Tuning a minibinder against a bacterial ATP-cone protein

The target is a bacterial ATP-cone domain-containing protein.

Target sequence: MKCPFCDSDQLIVTNSRPTKNEMEIWRRRKCLHCGGLLTTHEKIDLSYITIVKRSGKRVKYNRAKLYSGIYQAVAATKKIDRGTAGDISEKIMQLIEKEIVGLKLKEMSSERIFEVTTKVLKRDYPDSCLRYIAYFSKTKTFHDLALGLFSPLENPDTTPEDR

Starting binder sequence: SPPFEEFKDEAQDLFSEALKNPEMSFEEFMKRFEEIADRIAAGEKSKKKRKKILREERKILRKFLDN

Structure prediction before any mutation:
């Protein structure tokens, strides 16, 4: 890897370790030419997973698309600044991706991704979980949201992966 | 204890109202629910008691999601 600051080929790794969730490798790097310091994260690329939409359309897993839906739900509270909402959303994403990898699947329905996402959100961020469900189920009222929760066999036609 | 029980009572009243009213928007419900928690938490000078109210807020919503 070339140094991003001076384009030297003298960028070395000074430390490497897995993150706490073991989904990433953290690497400290130093450029011997300019003295620049940087950190890199090596992540598992989940694009090997195919998402099967309710329409039958098949698309690759897209981390940014899932993150965007989560961020929208987390940031809606207005109790926290946008930077904090971004950090929370990234933490949630890492938990979701760990669950997905643990399923050992190469193919997942959009419903299964929605179920994993809401399971993770519900544990620590149930307000964001409700907002995520309401946003992607097209519900306008609290009453209709409650009916959807009590009758899960009538799952919403729209999830982030169906859009 | 009284602020904790006050939050539970007001939250339950809001849930009952919202479940019976097909016109209350989801956003209106969430705004009102958060305002109850914020008002009661703002009256608490103890950081520990404020955390307990926030923990109860999450517990109530999680219980609702589990139904």
């Amino acid at each position: 890897m070339k140094c991003p600051f001076c384009d030297s080929d003298q960028l070395i790794v000074t430390n490497s370790r897995p993150t706490k969730n073991e989904m990433e490798i953290w690497r400290r790097r130093k450029c011997l030419h300019c003295g620049g310091l940087l950190t890199t994260h090596e992540k598992i690329d989940l694009s090997y997973i195919t998402i099967v939409k309710r329409s039958g359309k098949r698309v690759k897993y897209n981390r940014a698309k899932l993150y965007s839906g989560i961020y929208q739900a987390v940031a809606a509270t207005k109790k926290i600044d946008r930077g904090t909402a971004g950090d929370i959303s990234e933490k949630i994403m890492q938990l979701i991706e760990k669950e997905i990898v643990g399923l050992k699947l190469k193919e997942m329905s959009s419903e299964r991704i929605f179920e994993v996402t809401t399971k993770v959100l519900k544990r620590d961020y149930p307000d964001s979980c409700l907002r995520y469900i309401a946003y992607f189920s097209k519900t306008k009222t609290f009453h209709d949201l409650a009916l959807g929760l009590f009758s899960p066999l009538e799952n919403p036609d729209t999830t982030p992966e169906d859009r | 204890s009284p602020p904790f029980e006050e939050f539970k009572d007001e939250a339950q009243d809001l849930f009952s109202e919202a479940l019976k009213n097909p016109e209350m928007s989801f956003e209106e419900f969430m705004k009102r629910f958060e305002e109850i928690a914020d008002r009661i938490a703002a009256g608490e000078k103890s950081k520990k008691k404020r955390k307990k109210i926030l923990r109860e807020e999450r517990k109530i919503l999680r219980k609702f999601l589990d139904n």

Every structure and binding effect here is computed from modelled interfaces, not measured.

Should we worry that changing the binder's F to S at position 29, L to Y at position 65 and D to W at position 66 might wreck binding? Yes, binding is predicted to worsen greatly. In the starting design, our parent sequence, F29 on helix 2 rests against target F142. On helix 3, L65 nestles among target K122, P126, C129 and L130, and D66 forms a salt bridge with that lysine. The mutant cannot be placed reliably, perhaps because it gives up an aromatic contact and a charge pair while crowding a snug site.

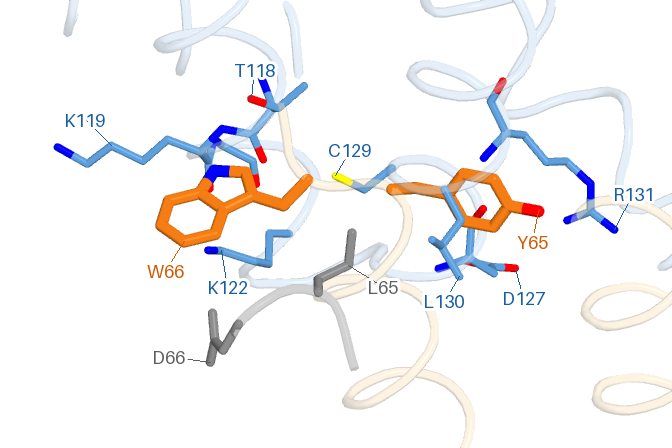
L to Y at position 65 and D to W at position 66, overlaid on the parent pose near target K122, C129 and L130, with old side chains gray, new ones orange and target residues blue. Only one of the repeated predictions is pictured each time, with dashes for its possible hydrogen bonds; the text counts only contacts that most of the models share.

Weaker or stronger: the binder with N to Q at position 21 and E to Y at position 57? Stronger, by prediction. Loop residue 21 only grazes target H143 in either form. On helix 3, E57 makes a salt bridge with target K79, whereas Y57 lies against both K79 and D127. A neutral ring may suit this mixed-charge surface better than an acid does, though neither change is tested alone. This mutant becomes the parent sequence.

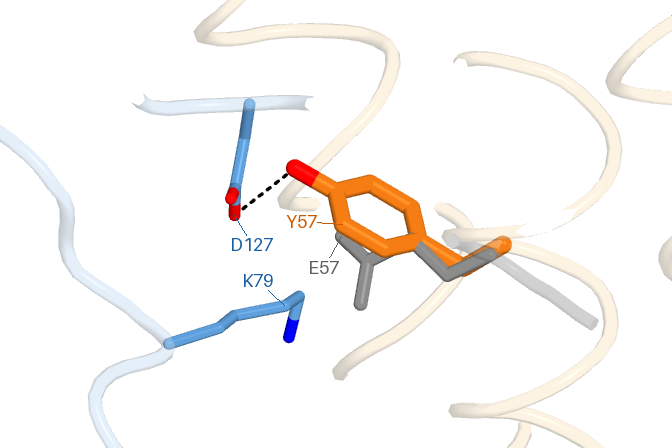
E to Y at position 57, beside target K79 and D127.

What happens to target engagement with P to L at position 22, E to Q at position 34 and F to Y at position 64? It is predicted to be much weaker. In the parent sequence, loop residue P22 skims target T141 and H143, E34 on helix 2 pairs with target R131, and F64 on helix 3 sits among target L130, F142, A146 and L149. No dependable complex emerges for the mutant. Neutralizing the acid and pushing a hydroxyl into a greasy patch are both plausible costs.

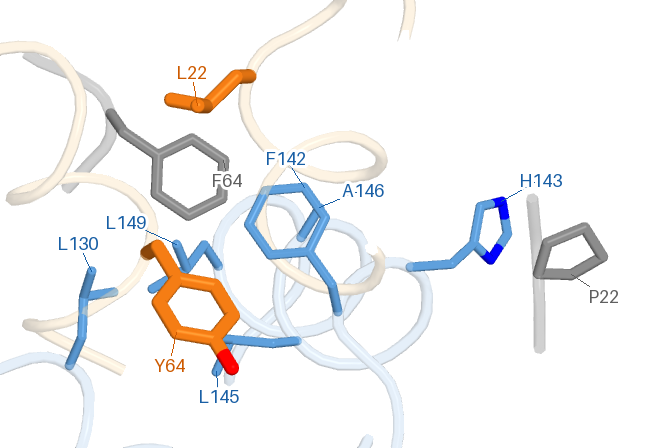
F to Y at position 64 and P to L at position 22, overlaid on the parent pose near target F142, H143 and L149.

Could Q to N at position 21, K to T at position 45 and Y to E at position 57 spoil binding? Yes, binding is expected to worsen. Residue 21 still just brushes target H143, and loop residue 45 has no lasting contact either way. Where Y57 leans on target K79 and D127, E57 hardly reaches K79, and the salt bridge from binder E27 to target R131 also disappears. This supports a role for the tyrosine without isolating it.

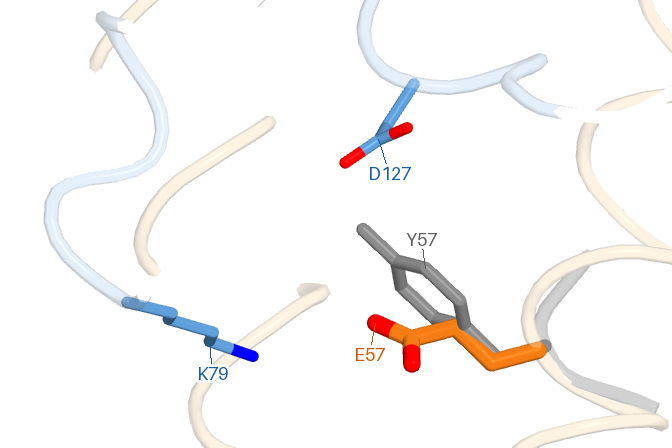
Y to E at position 57, beside target K79 and D127.

Is the binder weaker or stronger with F to M at position 15 and L to W at position 54? Neither, as predicted binding is about the same. On helix 1, methionine takes over the contact with target F142, and on helix 3, tryptophan meets target K79 as leucine does. Target R131 gains a contact with binder M30 but loses its salt bridge with binder E27. The new hydrophobic side chains seem to be adequate substitutes, but neither is carried forward.

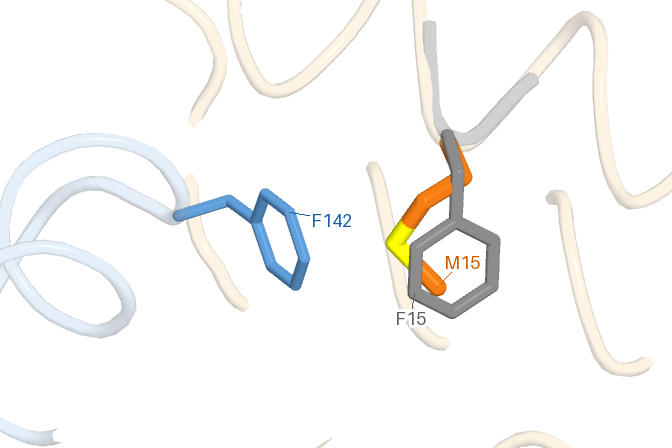
F to M at position 15, beside target F142.

How does engagement respond to F to L at position 26, D to E at position 66 and N to S at position 67? It is predicted to strengthen. On helix 2, F26 contacts target L130, R131, A134 and L145. The smaller L26 settles against target A134, K140, T141, F142 and L145, keeping the backbone hydrogen bond to K140, while binder M30 picks up target L130 and R131.

The binder's tail loosens: residue 66 gives up its salt bridge with target K122, residue 67 leaves target F150 and only grazes L149, and R62 loses its hydrogen bonds to the target backbone. A better fit of leucine beside the target loop may outweigh these losses, although the credit cannot be divided. All three changes enter the parent sequence.

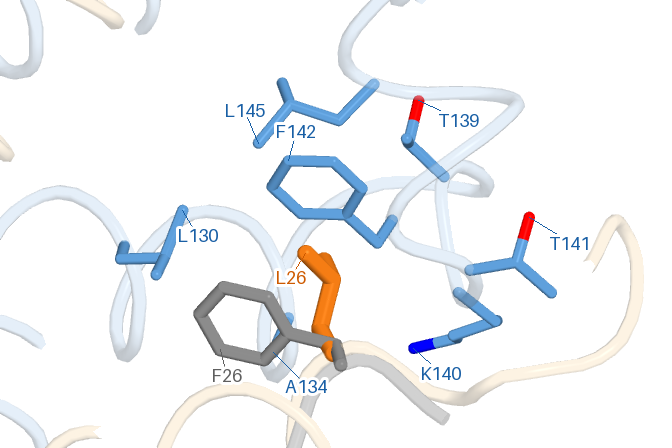
F to L at position 26, among target A134, K140, T141, F142 and L145.

Is there reason to fear Q to K at position 21, E to R at position 34 and R to Q at position 62? Yes, predicted binding falls sharply. E34 lies against target K78 and pairs with target R131, so an arginine there is probably repelled. R34 only skims target T77 and D127, and binder D38 and Y57 lose hold of target K78. Q62 keeps the contact with target P126 and hydrogen bonds to the backbone of target R123, while residue 21 remains peripheral.

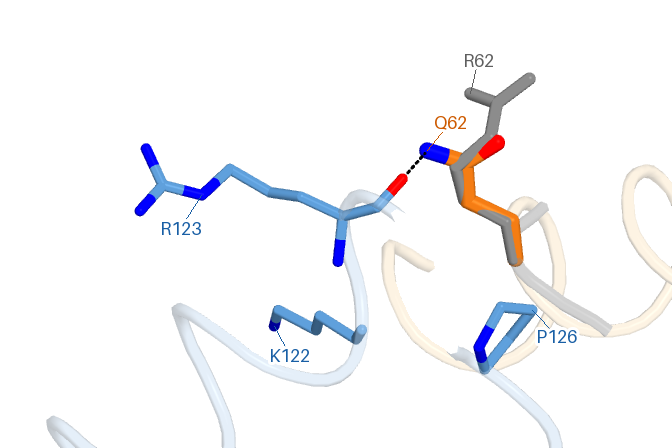
R to Q at position 62, near target K122, R123 and P126.

Weaker or stronger with E to L at position 23, F to P at position 64 and L to M at position 65? Far weaker, by prediction. Loop residue E23 scarcely meets target T141, but F64 covers target F142, L145, A146 and L149, and L65 covers the patch around target C129. The mutant has no trustworthy placement. Proline is the natural suspect, since it removes the aromatic ring and lacks the backbone NH that a helix uses for hydrogen bonding.

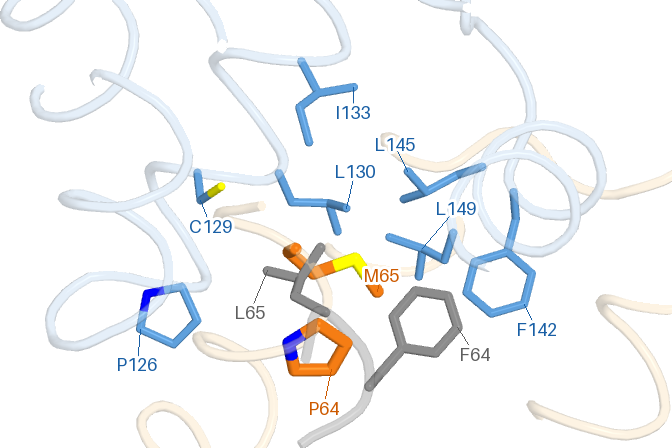
L to M at position 65 and F to P at position 64, overlaid on the parent pose near target C129, L130, F142 and L149.

What should we expect from A to K at position 18 and E to K at position 34? Probably much weaker engagement. In the parent sequence, the small A18 on helix 1 sits against target F142, and E34 offsets the charge of target R131. With no reliable structure for the mutant, we can only infer that one lysine intrudes on a hydrophobic contact while the other faces like charges.

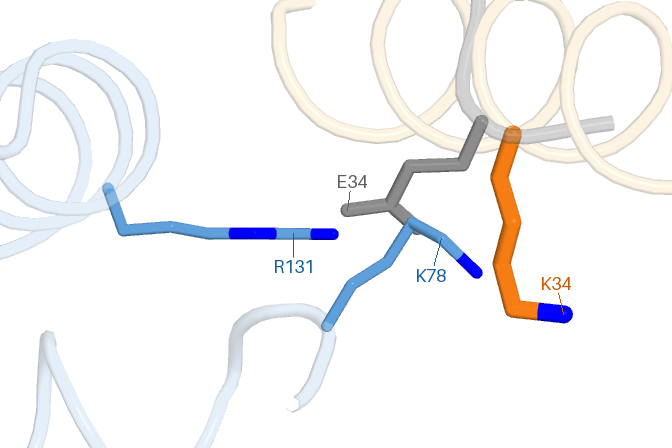
E to K at position 34, overlaid on the parent pose beside target K78 and R131.

Might A to K at position 18 with L to F at position 26 damage binding? Yes, it is predicted to worsen severely. Both A18 and L26 touch target F142 in the parent sequence, and the mutant finds no convincing position on the target. Phenylalanine at position 26 is compatible with the earlier complexes, so suspicion falls mainly on the long, charged lysine.

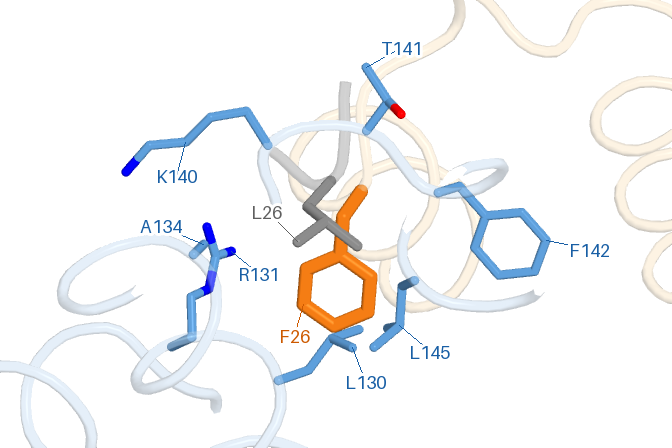
L to F at position 26, overlaid on the parent pose near target A134, F142 and L145.

Does the binder get weaker or stronger with L to F at position 19, L to V at position 26 and L to Y at position 65? Much weaker, the prediction says. L19 and L26 both meet target F142, and L65 fits beside target P126 and C129. The mutant's contacts are too uncertain to read. The rings may be too bulky, while valine has less reach than leucine and is less comfortable in a helix.

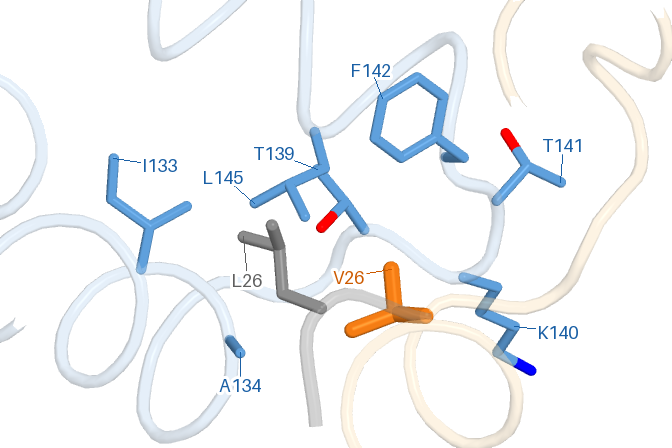
L to V at position 26, near target A134, K140, F142 and L145.

What follows from E to Q at position 34, R to H at position 58 and L to F at position 61? Engagement is expected to drop steeply. On helix 3 of the parent sequence, R58 forms salt bridges with target D81 and D127, and L61 rests on target P126 and D127. The mutant docks differently, with none of the new residues in sustained contact. Losing the charges of both E34 and R58 may remove what holds the original orientation.

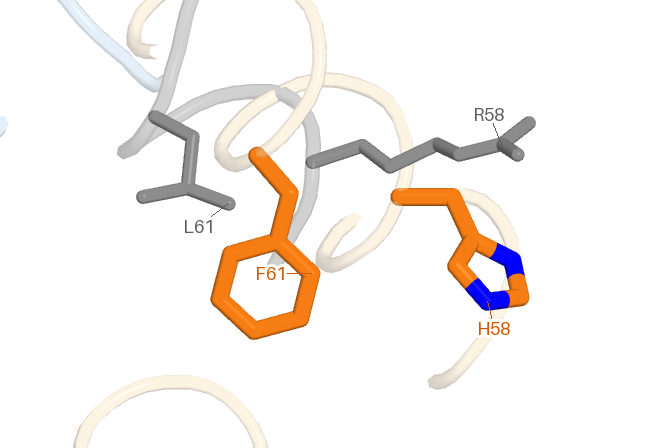
R to H at position 58 and L to F at position 61, with the parent binder overlaid on the mutant's pose.

Should R to Q at position 58, F to Y at position 64 and E to G at position 66 worry us? Yes, modelled binding is far worse. Q58 still lies along target I80 and P126, but offers only a hydrogen bond to target D127 in place of arginine's salt bridges. Y64 no longer holds the hydrophobic patch around target F142, perhaps because its hydroxyl is costly to bury. G66 loses what was only a faint contact.

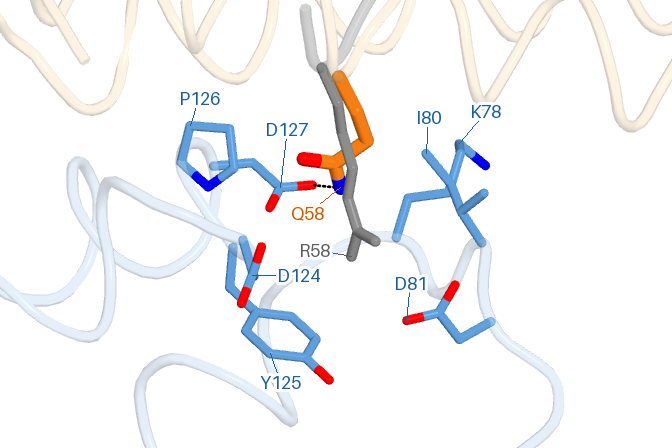
R to Q at position 58, near target I80, D81, P126 and D127.

Weaker or stronger: L to V at position 61, R to Q at position 62 and E to D at position 66? Far weaker in the prediction. V61 keeps target P126 and trades target D127 for L130, while binder E34 and Y57 lose target K78. Yet Q62 gains a hydrogen bond to the backbone of target K122, and D66 a salt bridge to its side chain. These mixed shifts don't explain so large a drop.

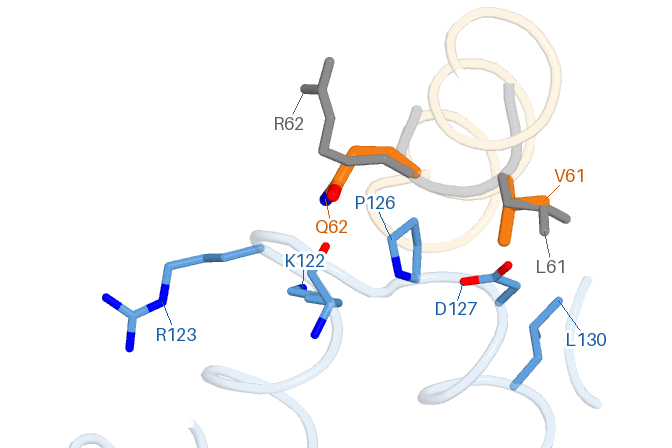
L to V at position 61 and R to Q at position 62, near target K122, P126, D127 and L130.

What do L to V at position 19, Y to S at position 57 and R to L at position 62 mean for engagement? Probably a large loss. In the parent sequence, L19 meets target F142, Y57 spans target K78, I80 and D127, and R62 lies along target R123 and P126. The mutant yields no credible complex. Each replacement is shorter, so these surfaces may be left uncovered.

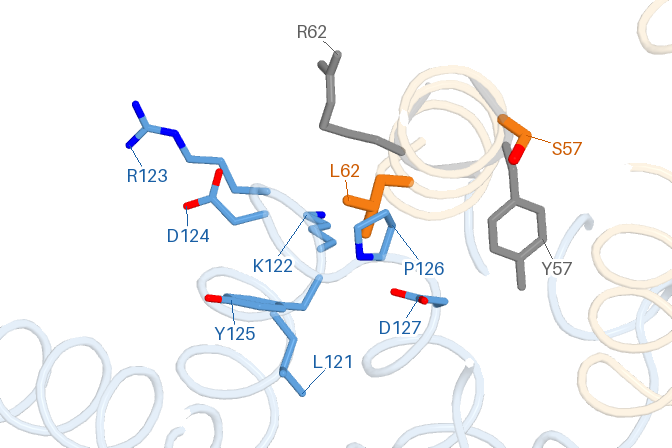
R to L at position 62 and Y to S at position 57, overlaid on the parent pose near target R123, P126 and D127.

Is binding at risk from A to L at position 18 and S to A at position 67? Yes, it is predicted to be much worse. L18 still reaches target F142, but the binder shifts and its F15 and L19 lose that ring. A67 gives up only a glancing contact with target L149. The larger side chain at position 18 may act as a wedge, holding its neighbors away.

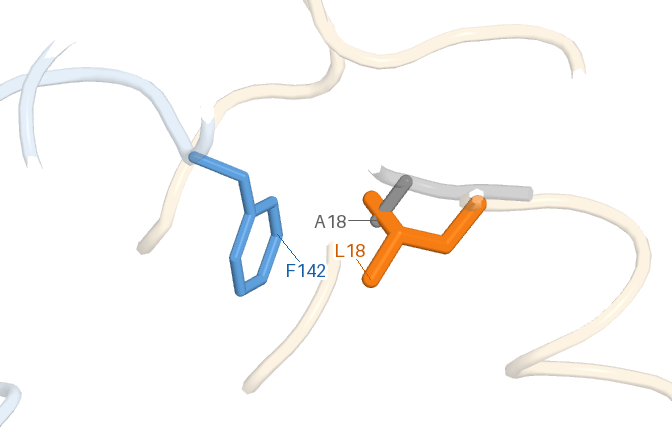
A to L at position 18, beside target F142.

The best design overall is predicted to bind better than the start. It carries N to Q at position 21, F to L at position 26, E to Y at position 57, D to E at position 66 and N to S at position 67.

Final binder sequence: SPPFEEFKDEAQDLFSEALKQPEMSLEEFMKRFEEIADRIAAGEKSKKKRKKILREYRKILRKFLES

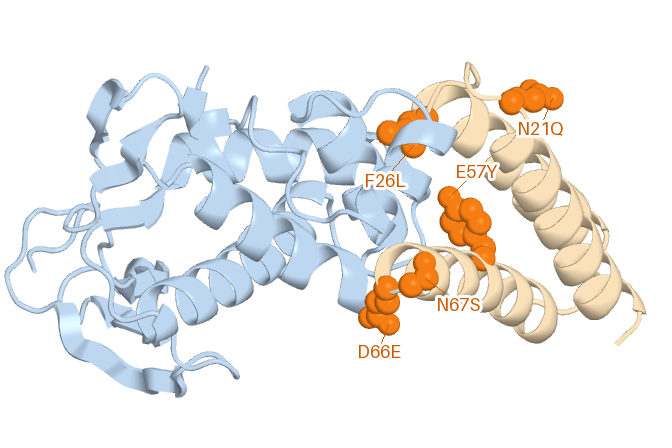
The final complex, with the target pale blue, the binder pale orange and side chains that differ from the start as orange spheres.

The predictions favor a close hydrophobic fit around target F142, built from binder F15, A18, L19, L26, F29 and F64, with backbone hydrogen bonds from binder M24 and L26 to target F142 and K140. Position 18 seems to need a small side chain, position 26 fares best with leucine, and position 15 appears to accept methionine. Binder M30, L61 and L65 extend the nonpolar surface across target P126 and L130.

They also favor matched charges beside that patch: acids at binder positions 34 and 38 for target R131 and K78, arginine at position 58 for target D81 and D127, and a neutral tyrosine at position 57 where the charges meet. Because the changes come in groups, these preferences are inferences. With that caution, the predictions argue against bulk at binder position 18, losing the charge at 34 or 58, tyrosine or proline at 64, and replacing the arginine at 62 or the leucines at 19, 61 and 65.